The target is a phage gp6-like head-tail connector protein from Bacillales: MELETLKKHLKVSHSMEDDVIKDYYDWAEAEIKDSVSTSPTRNESFFKDNKIYERACVMLTAHYFEQRIAYSDVQLSEVNDSVTSAIQKLRGSYYES

The starting design is a 91-residue minibinder: SREIDALRKQVERLIRKVERYPLKHGKQFLFDLGAQQKLLDALEKQQEEYKRKGPKAEYSKEELEEFLKQLVREIDGIERAIDREVREVLN

Co-folded model of the target and the binder:
């Protein structure tokens, strides 16, 4: 995902958080892939050019980014249903190579 | 600045606290605290640019002050969440 496209989703216009946004996206990629398959020989090409995967990663990145800002006395929130639905679709279509 | 240095020390203390206790969201706390370290470094770099360039700097003094206030609020929020989970572990 291009950083500027990701920043538009997060509504961030300045550059001070660029490295942090990349870190959250990398974390989101790892979590989505692990939710689909934990195999050490996981088919990585399945995720290449996969729009459902890309959307799931963007949504999870936004969740991480917003939760950081919303820390308070409130309980940490669950991921939204759209992320869970995307993971279920990926699991249903996943194949080993 | 002295304010950034104080926040760095606060973040370092919180990292040690998260590592000491088996917190439910320990991994998330460590990731968010690491992000704060990077944000403090970025802010300090921009403060130095402002001192050097004045009004020609990329960000105004007011923008940098607002970003600093944002980081204070975020770090204090993370600390409250960590302390809440520490209390749960101890009870």

On the target, the site runs from a loop carrying His14, Ser15, Met16 and Glu17, along a helical face with Val20, Asp23, Tyr24 and Trp27, to a patch around Arg68, Ile69 and Tyr71. The binder meets it mainly with its second and third helices and the loop between them. All structures and binding effects here are computed from models of the complex, and none is measured. Each variant is built on and compared with the reference, the best design so far.

What happens with Gln46→Leu? The binder's Gln46, in helix 2, rests against the target's Met16. Predicted affinity is essentially unchanged, and the starting design remains the reference. Leucine touches the same methionine, and the binder's Arg84 picks up a salt bridge to the target's Asp73. A greasier side chain seems to add little here.

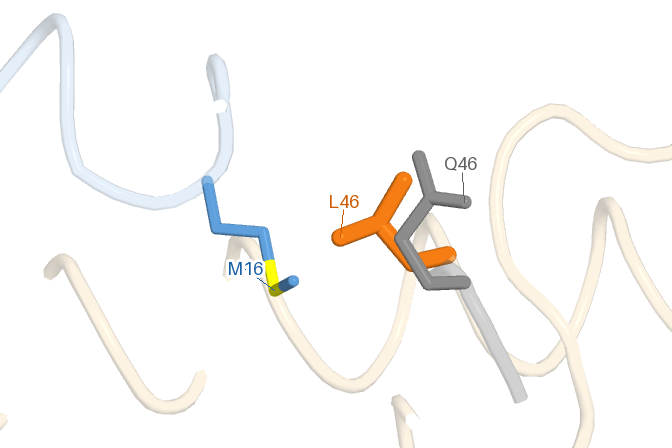
Gln46→Leu beside the target's Met16, with the old side chain in gray, the new one in orange and target residues in blue. Each close-up shows one of several predicted models, with close polar atoms joined by dashes; some don't hold up in repeat predictions, and the text doesn't count them.

How do His25→Asn and Asp32→Phe fare together? The binder's His25, in a loop, touches the target's Leu76, while Asp32, in helix 2, hydrogen bonds to the target's Tyr24 and Tyr71. Predicted affinity decreases. Asn25 keeps the leucine contact, and Phe32 lies against the target's Tyr24, Tyr64 and Tyr71 but cannot hydrogen bond to their hydroxyls. That is a plausible cost, although either substitution could contribute.

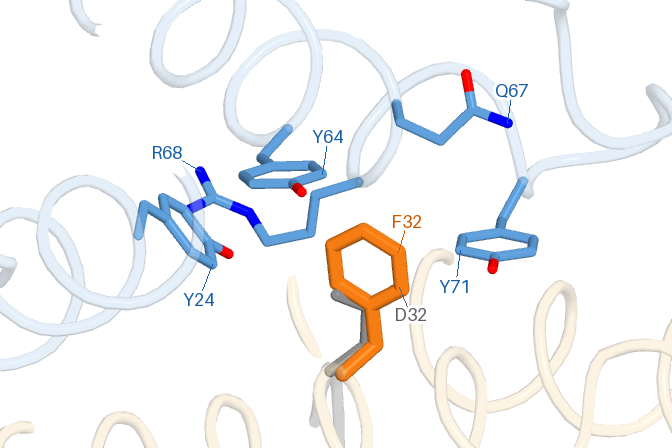
Asp32→Phe among the target's Tyr24, Tyr64 and Tyr71.

What about Tyr59→His with Phe67→Ala? The binder's loop residue Tyr59 contacts the target's His14 and Met16 and hydrogen bonds to Ser15. Phe67, in helix 3, covers the target's Met16 and Glu17. This pair lowers predicted affinity. His59 keeps only the Met16 contact, and Ala67 hardly reaches it, so the loss probably reflects thinner coverage of the target's loop.

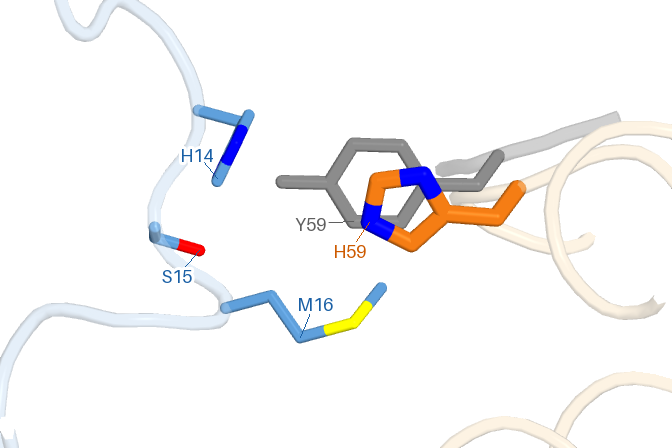
Tyr59→His next to the target's His14, Ser15 and Met16.

What follows from Asp32→His and Glu74→Tyr? Asp32 bonds to the target's Tyr24 and Tyr71, and the binder's Glu74, in helix 3, forms a salt bridge with the target's Arg68. Predicted affinity goes down. Yet His32 still bonds to those tyrosines and adds the target's Gln67, while Tyr74 hydrogen bonds to Arg68 and touches Ile69. Removing negative charge near the arginine may outweigh the new contacts.

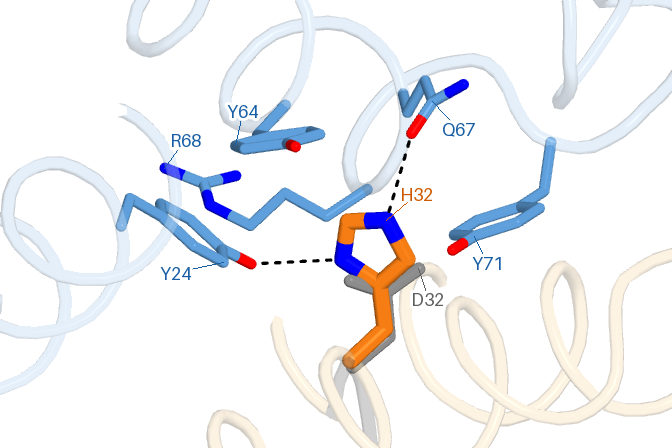
Asp32→His with the target's Tyr24, Gln67 and Tyr71.

How does the interface respond to Phe31→Trp and Ala42→Ser? In binder helix 2, Phe31 nestles against the target's Asp23, Tyr24 and Trp27, and Ala42 just grazes its Met16. Predicted affinity decreases sharply. Trp31 keeps Trp27 and reaches the target's Tyr64, but leaves Asp23 and Tyr24, and the binder's Ala35 also loses Tyr24. Ser42 hydrogen bonds to the Met16 backbone. The larger ring may fit poorly, though it is not tested alone.

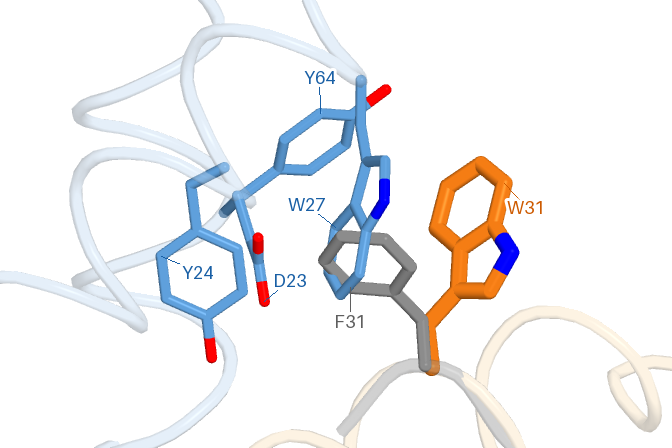
Phe31→Trp among the target's Asp23, Tyr24, Trp27 and Tyr64.

What does Glu74→Asp do by itself? Glu74 both lies against the target's Arg68 and pairs with its charge. The result is a decrease in predicted affinity. Aspartate keeps the salt bridge but loses the packing, and the binder's Phe67 trades the target's Glu17 for His14. The shorter side chain may be unable to hold the arginine without shifting the rest of the interface.

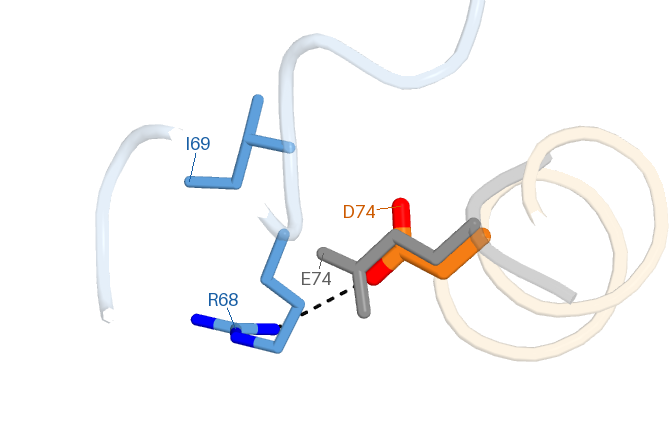
Glu74→Asp near the target's Arg68 and Ile69.

What comes of Gln37→Glu with Ala42→Gln? Both sit in binder helix 2, where Gln37 has no lasting target contact and Ala42 only brushes the target's Met16. Predicted affinity increases, and this variant becomes the reference. Gln42 now lies against Met16, while Glu37 stays out of the interface. The longer side chain probably helps bury the methionine, but an indirect contribution from Glu37 cannot be excluded.

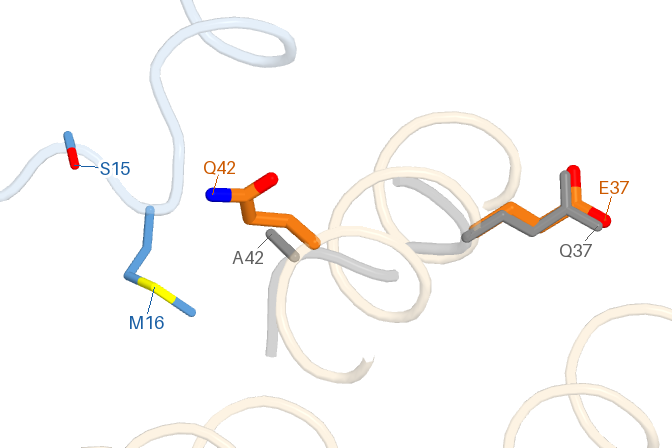
Ala42→Gln and Gln37→Glu, shown with the target's Ser15 and Met16.

Where do Gln28→Met and Asp32→Ala lead? The binder's Gln28, in helix 2, touches the target's Trp27, and Asp32 bonds to its Tyr24 and Tyr71. Predicted affinity falls steeply. Met28 turns to the target's Tyr64 and Gln67, and Ala32 touches Tyr71 without any hydrogen bond. The binder's Phe29 and Ala81 also lose Tyr71, and its Leu43 loses Met16, suggesting that the pair loosens the interface widely.

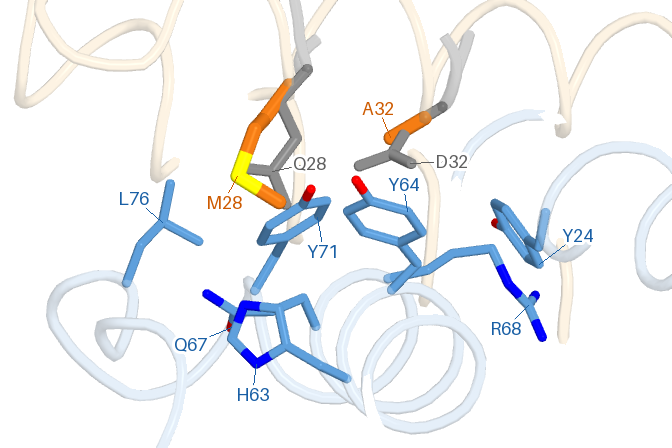
Gln28→Met and Asp32→Ala with the target's Tyr24, Tyr64, Gln67 and Tyr71.

How does Gln36→Tyr with Glu62→Lys compare? The binder's Gln36, in helix 2, makes glancing contact with the target's Arg68, and Glu62, in helix 3, has no stable partner on the target. Predicted affinity rises, so both substitutions join the reference. Tyr36 lies against Arg68 and hydrogen bonds to its backbone, while Lys62 remains out of contact. A ring for the arginine and a hydroxyl for its backbone make tyrosine the likelier contributor, though the two are not separated.

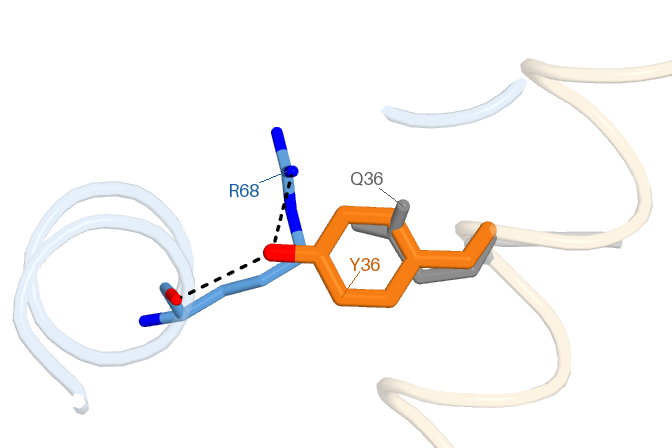
Gln36→Tyr beside the target's Arg68.

What is the effect of Leu39→Gln and Glu74→Leu? The binder's Leu39, in helix 2, sits on the target's Glu17 and Val20, while Glu74 pairs with its Arg68 and touches Ile69. Predicted affinity decreases. Gln39 keeps those neighbors and hydrogen bonds to Glu17 and Arg68, and Leu74 touches Arg68 and Ile69. However, the salt bridge is gone, as is the bond from Tyr36 to the arginine's backbone. Neutral partners may be a poor replacement for an acid here.

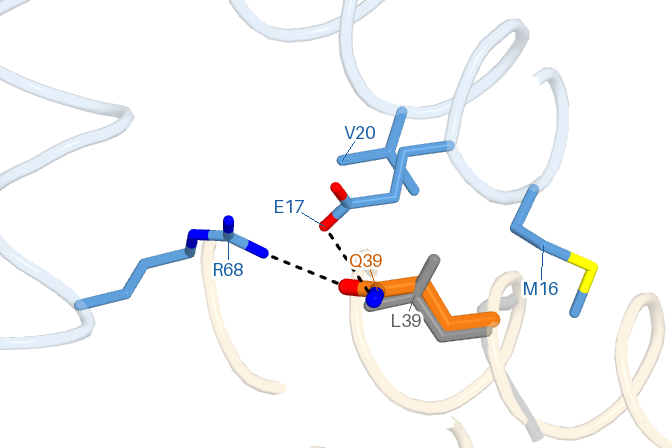
Leu39→Gln near the target's Glu17, Val20 and Arg68.

What happens when Phe29→Gly accompanies Tyr59→Phe? Phe29, in binder helix 2, leans on the target's Tyr71, and Tyr59 contacts its loop from His14 to Met16. There is a large decrease in predicted affinity. Gly29 touches nothing consistently, and Asp32 loses its bond to Tyr71. Phe59 keeps His14 and Met16 but no longer bonds to Ser15. Glycine both removes a ring and tends to destabilize helices, making it the stronger suspect.

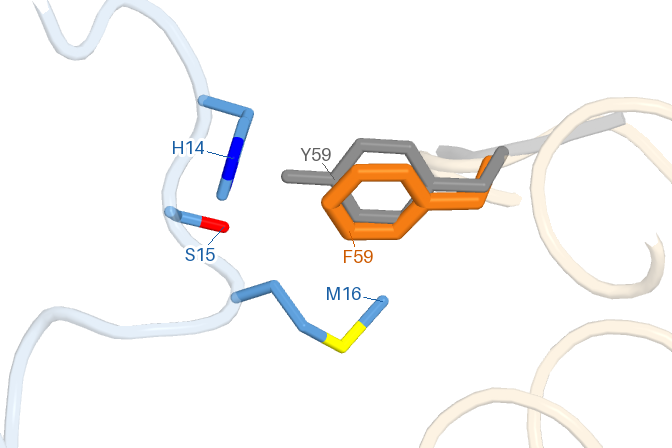
Tyr59→Phe against the target's His14, Ser15 and Met16.

And Leu39→Glu with Glu74→Ala? Leu39 covers the target's Glu17 and Val20, and Glu74 supplies the salt bridge to its Arg68. Predicted affinity holds about level, and the reference stays. Ala74 touches only the target's Ile69, but Glu39 takes over the salt bridge and keeps leucine's contacts, despite the like charge of nearby Glu17. It appears that the arginine's acidic partner can come from either helix.

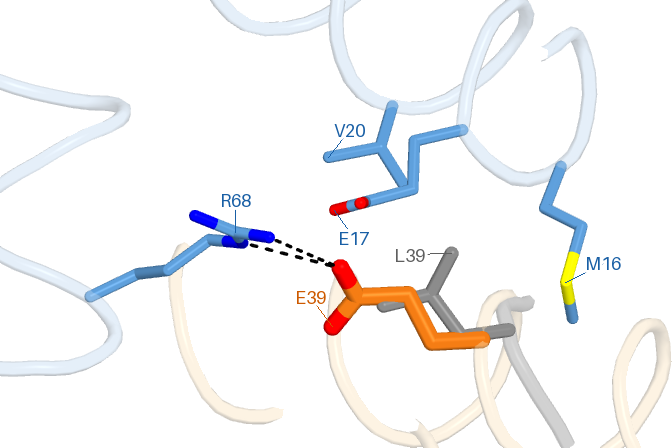
Leu39→Glu with the target's Glu17, Val20 and Arg68.

How does Arg2→Pro fare? Arg2 lies at the start of binder helix 1, with no persistent target contact. Predicted affinity hardly moves, and the substitution is not kept. Proline makes no contact either, and is generally tolerated in the first turn of a helix.

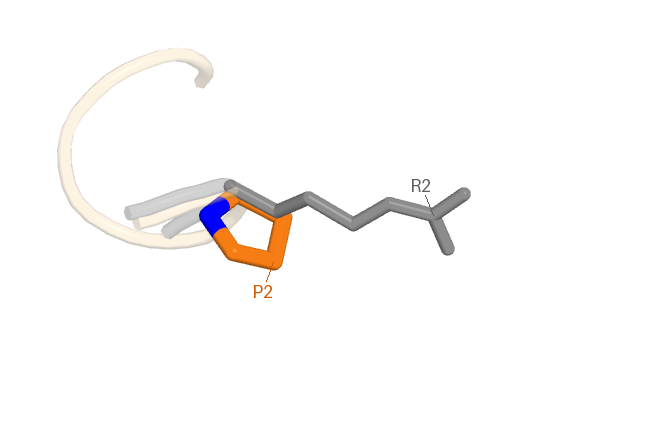
Arg2→Pro, with no target residue close enough to be drawn.

What do Asp32→Glu and Tyr36→Trp do together? Asp32 bonds to the target's Tyr24 and Tyr71, and Tyr36 to its Arg68 backbone, with each also touching the arginine. Predicted affinity drops markedly. Glu32 bonds to Tyr24 but not Tyr71, and Trp36 touches Arg68 without the backbone bond. Both changes look conservative on paper, but hydrogen bonds need precise geometry, which the larger side chains probably miss.

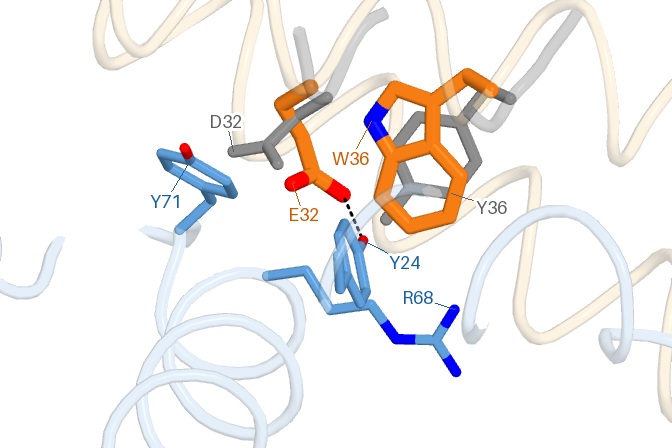
Asp32→Glu and Tyr36→Trp around the target's Tyr24, Arg68 and Tyr71.

What about Phe67→Leu alone? The binder's Phe67 spans the target's Met16 and Glu17. Predicted affinity decreases substantially. Leucine only skims Met16, the binder's Leu43 loses that methionine, and Tyr59 loses His14 and a bond to Ser15. The ring seems to organize its neighbors around the target's loop, which also fits the earlier variant containing Ala67.

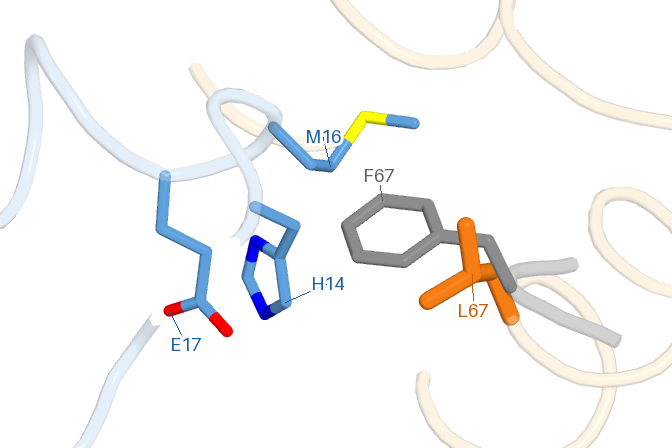
Phe67→Leu near the target's His14, Met16 and Glu17.

What is the result of Val18→Ala? Val18 belongs to binder helix 1 and has no regular contact with the target. Predicted affinity stays much the same, as does the reference. Alanine is also out of contact, and the lost bulk apparently matters little to the modelled interface.

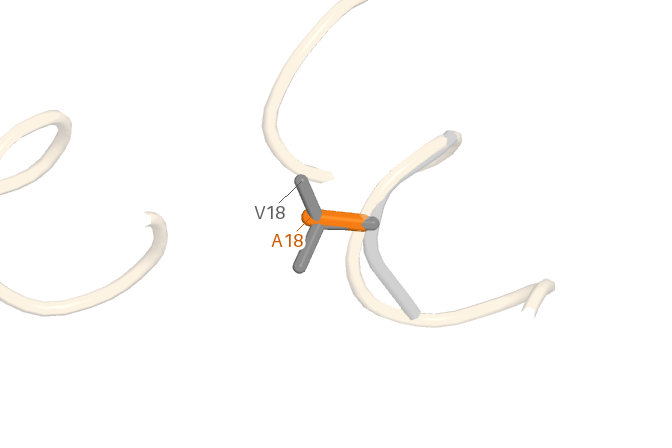
Val18→Ala, with no target residue near enough to show.

How does Leu39→Met compare? Leu39 rests on the target's Glu17 and Val20. The substitution decreases predicted affinity. Methionine keeps these contacts and extends to the target's Arg68, so the contacts alone do not explain the loss.

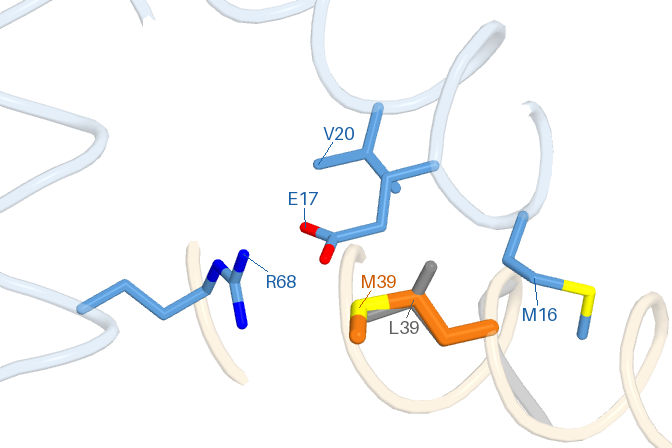
Leu39→Met among the target's Glu17, Val20 and Arg68.

What follows from Gln28→Lys with Tyr59→Gly? In this reference, Gln28 lightly touches the target's Trp27, Gln67 and Tyr71, while Tyr59 contacts its His14, Ser15 and Met16. Predicted affinity is about unchanged, and neither substitution is carried forward. Gly59 leaves the interface, and the binder's Glu58 loses its bond to Ser15. Lys28 lies against the target's Trp27 and Tyr64 and bonds to the Tyr64 backbone. Either lysine offsets the loss, or Tyr59 matters less than its contacts suggest.

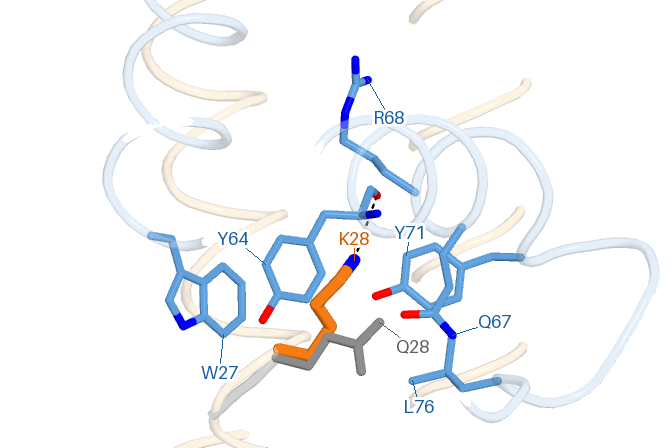
Gln28→Lys with the target's Trp27, Tyr64 and Gln67.

What does Arg84→Glu do? In this reference Arg84, in binder helix 3, only grazes the target's Asp73 and Val74. Predicted affinity increases, making this the new reference. Glu84 has no consistent target contact, and the binder's Ala81 loses Tyr71, so the contacts offer no explanation for the gain.

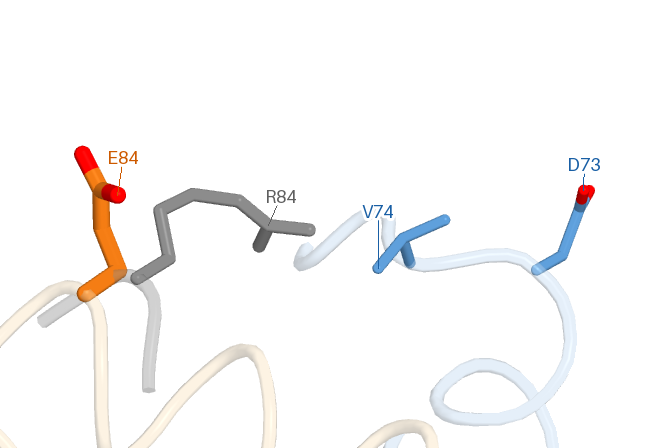
Arg84→Glu near the target's Asp73 and Val74.

That variant is the best overall. It carries Gln36→Tyr, Gln37→Glu, Ala42→Gln, Glu62→Lys and Arg84→Glu, with a confidently modelled interface and predicted affinity far above that of the start.

Its sequence is: SREIDALRKQVERLIRKVERYPLKHGKQFLFDLGAYEKLLDQLEKQQEEYKRKGPKAEYSKKELEEFLKQLVREIDGIERAIDEEVREVLN

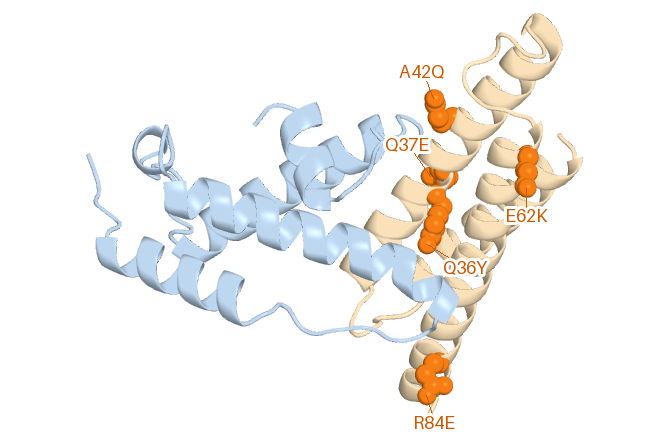
The whole final complex, with the target in pale blue, the binder in pale orange and side chains that differ from the start as orange spheres.

The predictions favor a binder that encloses the target's Met16. The clearest requirement is the ring of Phe67, joined by Gln42, Leu43 and Gln46, with Leu39 covering the target's Glu17 and Val20. Tyr59 also contacts this loop, but may be replaceable.

For the target's aromatic residues, the predictions favor Phe31 against Tyr24 and Trp27, Phe29 against Tyr71, and the short acid Asp32 bonding to Tyr24 and Tyr71. Every variant that replaces one of these binder residues loses predicted affinity, though always alongside a second substitution. At the target's Arg68, the preferred partners are Tyr36, with its ring and backbone hydrogen bond, and a glutamate at binder position 74 or possibly 39. Glutamate is also favored over arginine at binder position 84, for no evident reason.

The models argue against shrinking Phe67, shortening Glu74 to aspartate, putting methionine at 39 or leaving Arg68 without a salt bridge. They also caution against glycine at 29 and tryptophan at 31 or 36. On this surface, fit and well-placed polar groups appear to count for more than added bulk.